Researcher: The target is retinal rod rhodopsin-sensitive cGMP 3',5'-cyclic phosphodiesterase subunit delta: MSSDEDRAKEILKGFRLNWMNLRDAESGKVLWQGTDDLSMPEVEHEARVPKKILKCKAVSRELNFSSAEQMEKFRLEQKVYFKGQCLEEWFFEFGFVIPNSTNTWQSLIEAAPESQMMPANVLTGNVVIETKFYDDELLVSTSKVRLFYV

The starting minibinder is: QEVFYLTAIRALYEAARRKDDDDDEEEILEESLRLLREAARKPYKNANGGYARMRFLEENFIKLFREIMSQ

This is the structural model for those sequences.
Amino acid sequence: MSSDEDRAKEILKGFRLNWMNLRDAESGKVLWQGTDDLSMPEVEHEARVPKKILKCKAVSRELNFSSAEQMEKFRLEQKVYFKGQCLEEWFFEFGFVIPNSTNTWQSLIEAAPESQMMPANVLTGNVVIETKFYDDELLVSTSKVRLFYV
Amino acid sequence: QEVFYLTAIRALYEAARRKDDDDDEEEILEESLRLLREAARKPYKNANGGYARMRFLEENFIKLFREIMSQ
């Protein structure tokens, strides 16, 4: 019915999350790569990441995506749930997306010093990240990923 | 540009560790809230020129904190 719903569907139809890397920012080593389109709605995705990533001082998140449609202000809202409680909400802004483009969106994640490292056994299976993809105020997709530390 | 996933979860882990050290529960809570509120005040700049920002869900944090400390 609404033109916003039609526009959101058109953007989603032309959108693909091609891959995501989690890289140790100090060594440059890729520790985890996902090639499933984690932006796809209606399914709780799972990601099995190496527990050694919790020891990195900094992790680079690299998202590679393609978009057939122009977006004026591509952005993400991510809610981080631990044991079913939302504790944090993160807002990431990429910005303008050229139609028919492929982009790599890099975000650096600094972790606490190793003496403050969280135990993998406390985290595994208890962290869910809900991601809402937007063009400005237009909601394009909602997806969920459950994290396992292996 | 820095994105600090798990900031609130990290604070809960530290609170649980300090519980075993006989630290005052209310002091641990107030310290955790101060740090998380400060983290939520700052915007972060992404490597490609965009921005990141965190919103701290204080009521949910306090609820989970109390559950953990009561165990």

All structures and binding outcomes here are computed estimates, not measurements.

Does K63P bring about stronger binding than the starting parent's?

Modeller: No, predicted binding weakens sharply. Binder K63, in helix 3, only grazes target Q85, yet the mutant has no reliable placement. Proline lacks the backbone NH a helix needs, so it probably distorts the binder.

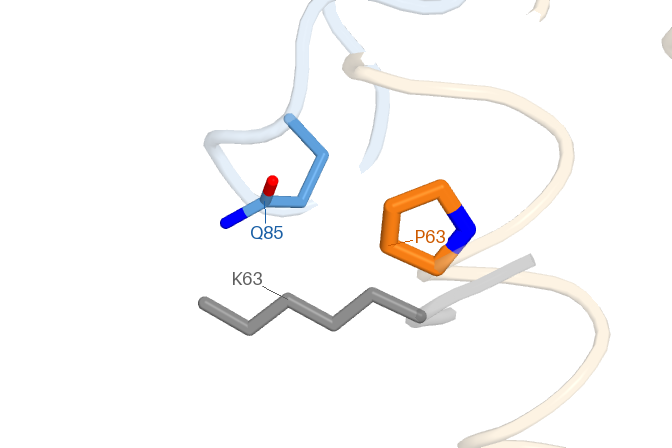
K63P overlaid on the parent's pose near target Q85, with the old side chain gray, the new one orange and target residues blue. Only one of the repeated predictions is pictured each time, with dashes for its possible hydrogen bonds; the text counts only contacts that most of the models share.

Researcher: How does binding shift, if at all, with V3Y?

Modeller: It hardly shifts in the prediction, so the parent stays. The binder's loop valine rests against target W90, whereas tyrosine only brushes it. Binder M54 gains contact with target E88, without evident benefit.

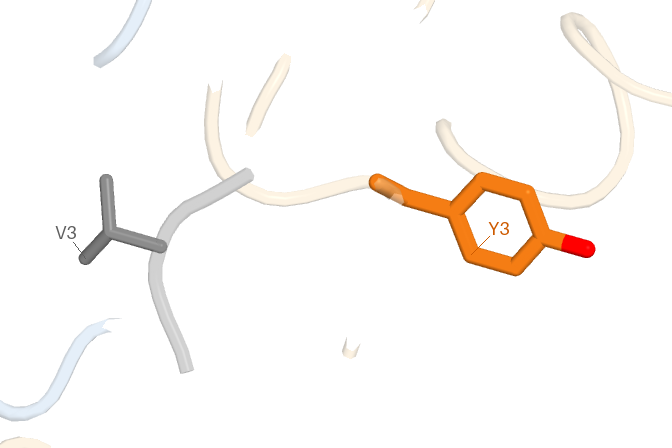
V3Y, with the parent overlaid on the new pose and no target residue close enough to draw.

Researcher: True or false: Y51I makes a weaker binder.

Modeller: False; modelled binding barely moves, and the parent stands. Either residue, in binder strand 2, hydrogen-bonds to target E93 backbone to backbone, which may explain why the ring is dispensable.

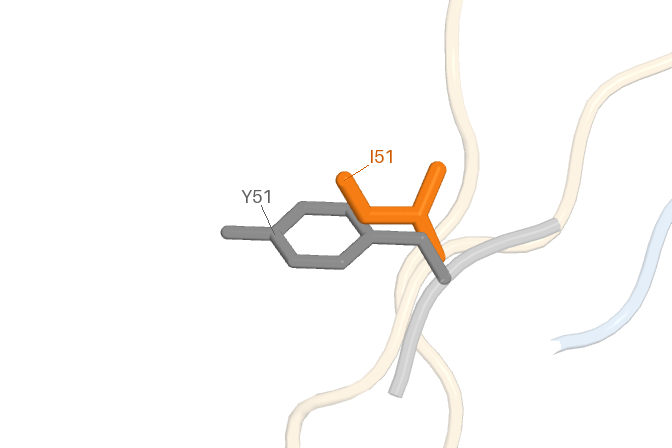
Y51I, with no target residue close enough to draw.

Researcher: Are V3L, T7V and F61K together expected to increase affinity?

Modeller: No, a decrease is expected. In the parent, V3 lies against target W90, T7's backbone in helix 1 bonds to target E88, and F61 in helix 3 skims target L87. The mutant cannot be placed reliably. Losing threonine's hydroxyl or putting charge at a hydrophobic position might unsettle the helices, but no substitution can be singled out.

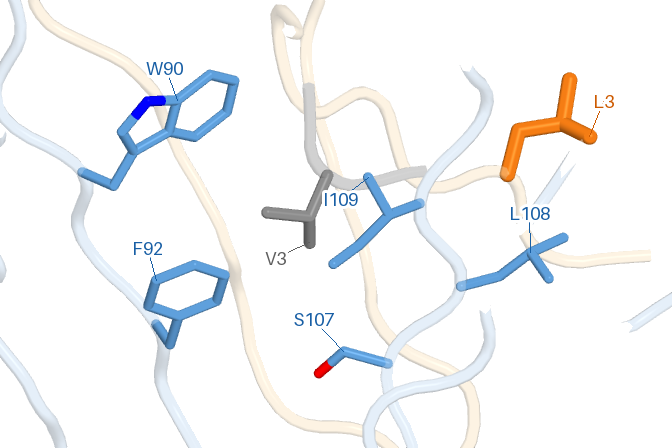
V3L overlaid on the parent's pose, with target W90, F92 and I109.

Researcher: Do Y51F, R55F and N60V strengthen binding?

Modeller: No, computed binding weakens, and the pose is uncertain. The parent's Y51 and R55 pair through the backbone with target E93 and E89. R55 also forms a salt bridge to E89 and leans on target F91, while binder N60, in helix 3, bonds to target C86's backbone. Phenylalanine cannot supply that salt bridge, nor valine that hydrogen bond, so either loss could contribute.

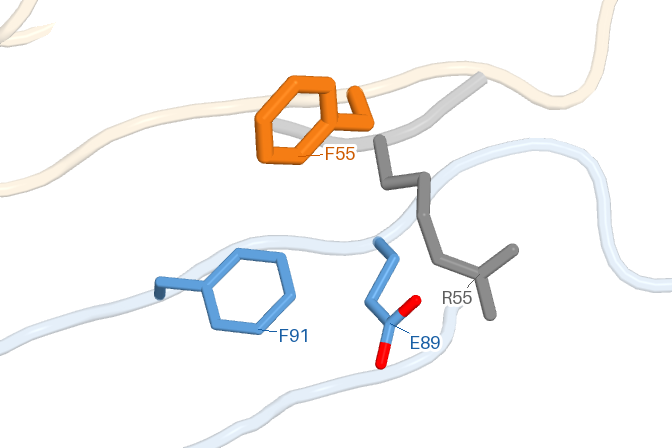
R55F beside target E89 and F91.

Researcher: Can you tell me how binding shifts with Y5M?

Modeller: It shifts upward in the prediction, making this mutant the parent. The binder's loop tyrosine hydrogen-bonds to target R61 and Q78 and contacts W90, F92 and I109; methionine keeps only W90. Binder Y13 and M54 gain target M117 and E88 respectively, while binder A8 loses its packing against E88. A flexible, nonpolar side chain may fit more easily, but the contacts alone don't explain the gain.

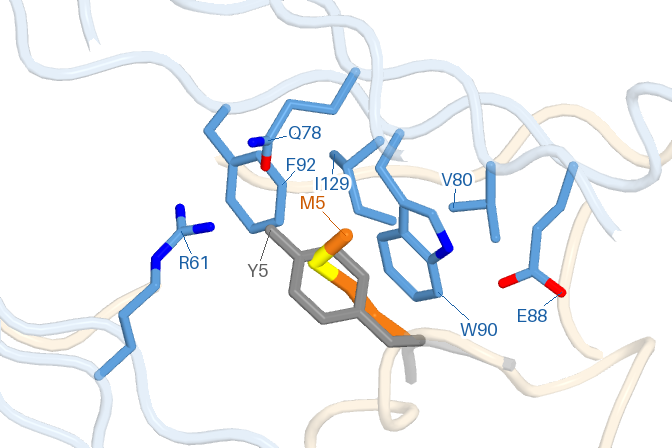
Y5M among target R61, Q78, W90 and F92.

Researcher: True or false: R55Y weakens binding.

Modeller: True, it is predicted to weaken, with no dependable pose. Tyrosine in binder strand 2 could in principle keep the backbone pairing, but not arginine's salt bridge to target E89. The lost charge is a likely cause, consistent with the mutant containing R55F.

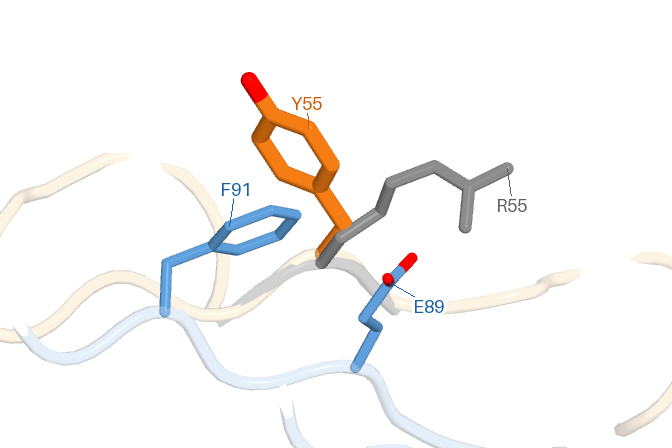
R55Y beside target E89 and F91.

Researcher: Are A8M, N48Y and R53K expected to raise affinity?

Modeller: No, a large decrease is expected. Binder A8, in helix 1, sits against target L87 and bonds through its backbone to E88. Binder loop residue N48 meets target W105 and bonds to Q106's backbone, and binder R53 pairs with and rests on target F91. Bulkier residues at 8 and 48 may crowd the interface, but without a trustworthy pose the cause stays open.

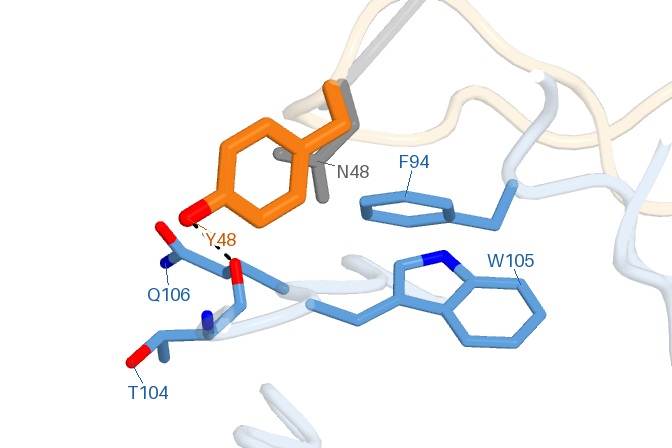
N48Y near target F94, T104, W105 and Q106.

Researcher: Does K63A give stronger binding than the parent's?

Modeller: No; predicted binding roughly matches, so lysine stays. Its faint touch on target Q85 disappears. Binder N46 gains a bond to target S107, while binder F4 and L6 lose contacts with target A111 and E88. Tolerance of helix-friendly alanine suggests that proline's problem lies in the backbone.

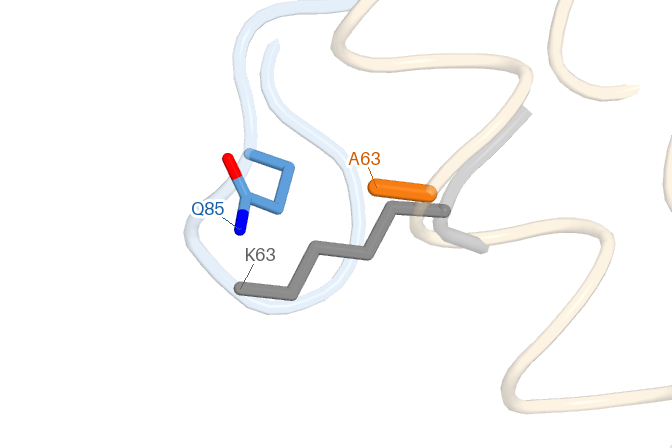
K63A near target Q85.

Researcher: How does binding shift with Y13V, A52S and N60W?

Modeller: It shifts far downward in the prediction, leaving no credible pose. Binder Y13, in helix 1, covers target Q116 through P119 and bonds to M117's backbone. Binder A52 touches target F92, and binder N60 bonds to target C86. Valine's short reach, serine's polarity or tryptophan's bulk could each be responsible.

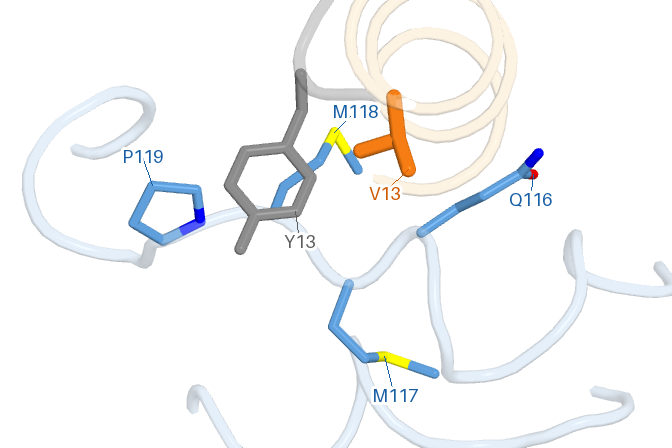
Y13V overlaid on the parent's pose, with target Q116, M117, M118 and P119.

Researcher: True or false: M54L makes a weaker binder.

Modeller: False; computed binding barely changes, and the parent stays. Leucine in strand 2 lies against target E88 and W90 as methionine does, so either hydrophobic side chain seems adequate. Binder F56 gains target E88, while binder Y13 loses packing against target M117.

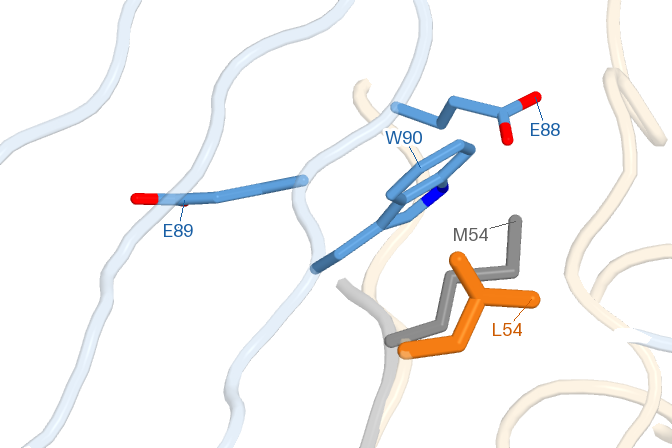
M54L beside target E88, E89 and W90.

Researcher: Is Y13H expected to increase affinity?

Modeller: No, little change is expected, so tyrosine remains. Histidine gives up packing against target Q116 and M117 but keeps M118, P119 and the bond to M117's backbone. A smaller ring that donates a hydrogen bond apparently suffices.

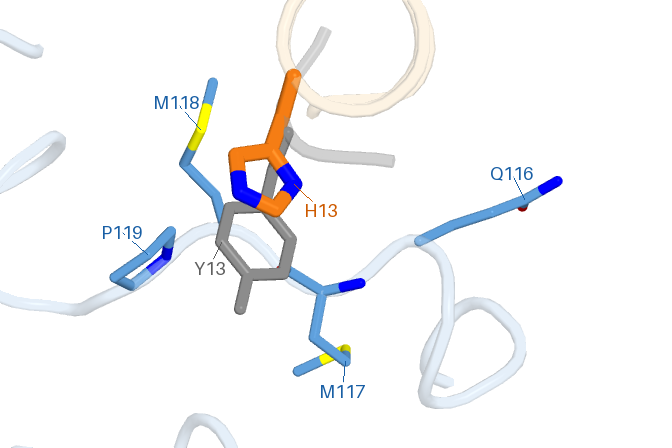
Y13H with target Q116, M117, M118 and P119.

Researcher: Do F4V, E14D and R55Y bring stronger binding?

Modeller: No, modelled binding weakens. Binder loop residue F4 lies along target I109 to A111 and pairs with E110's backbone; valine contacts W90 instead. Binder D14 trades a faint touch on target Q116 for a bond to S115. Binder Y55 keeps backbone pairing with target E89 but loses the salt bridge and F91 contact. Other contacts shift too. R55Y is unfavorable alone, so it plausibly contributes here.

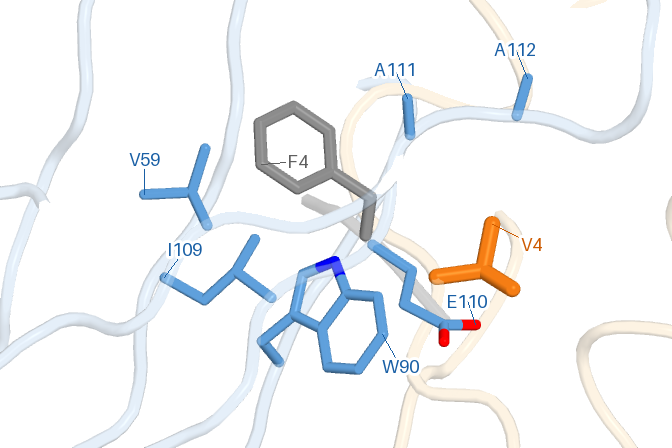
F4V among target W90, I109, E110 and A111.

Researcher: Does binding shift at all with F61M?

Modeller: It shifts downward in the prediction. Both side chains only skim target L87. Binder A8, I9 and N46 gain contacts, and Y13 loses packing against target M117, which hardly explains the decline. The ring may support the binder's own fold around helix 3.

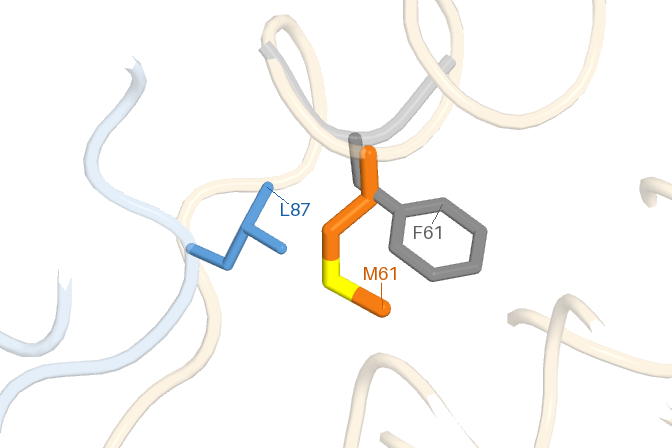
F61M near target L87.

Researcher: True or false: E14S weakens binding.

Modeller: False; predicted binding holds about level, and the parent is kept. This helix 1 position seems peripheral: glutamate grazes target Q116, and serine grazes target E114. A new bond from binder N46 to target E93's backbone brings no clear advantage.

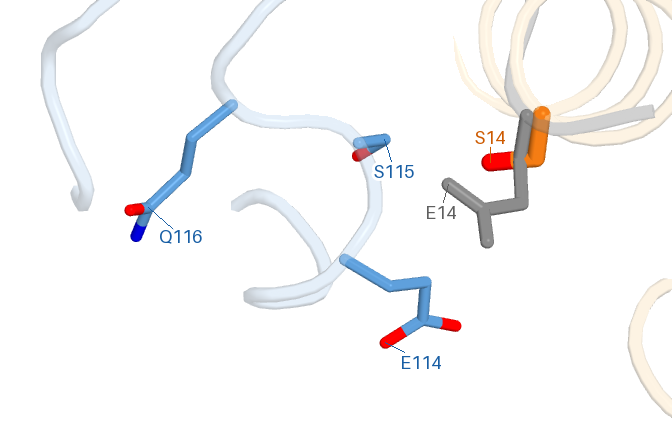
E14S near target E114, S115 and Q116.

Researcher: Are F4R, L6F and A52N expected to increase affinity?

Modeller: Yes, a large increase is expected, and this mutant becomes the parent. Binder R4 exchanges phenylalanine's packing and backbone pairing for a salt bridge with target E110, whose backbone now pairs with binder M5. Binder loop residue F6 keeps its backbone bond to target E88 and adds hydrophobic contacts with V80, W90, L123 and V127. Binder N52, in strand 2, retains target F92 and bonds to E93's backbone, although binder Y51 loses its backbone pairing there. Each change looks chemically suitable, but their contributions cannot be separated.

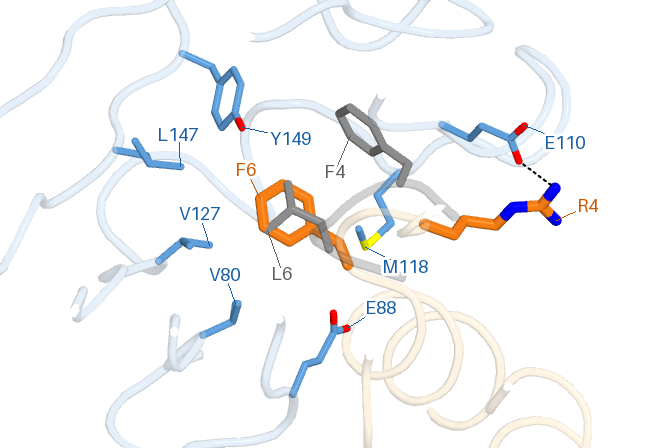
L6F and F4R with target V80, E88, E110, M118 and V127.

Researcher: Which design is best overall?

Modeller: The one carrying F4R, Y5M, L6F and A52N, predicted to bind far better than the start: QEVRMFTAIRALYEAARRKDDDDDEEEILEESLRLLREAARKPYKNANGGYNRMRFLEENFIKLFREIMSQ

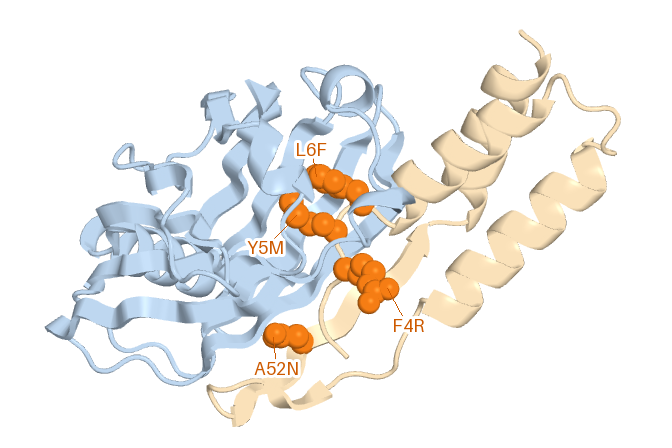
The final complex, with the target pale blue, the binder pale orange and side chains that differ from the start as orange spheres.

Researcher: What does this target want from a binder?

Modeller: The predictions favor a binder strand whose residues 53, 55 and 57 pair with target F91, E89 and L87, with arginine at 55 for the salt bridge. In the binder's opening loop, they favor methionine over tyrosine at 5, against target W90. As a set, they favor a positive residue at 4 facing target E110, an aromatic at 6 in the hydrophobic patch, and asparagine at 52.

Binder position 13 accepts either hydrogen-bonding ring, tyrosine or histidine, and 54 accepts methionine or leucine; 3, 14 and 51 show some tolerance. The predictions argue against proline at 63, an aromatic at 55 and replacing F61 despite its slight contact. Changing A8, N48 or N60 calls for caution too, though that evidence comes only from combined substitutions.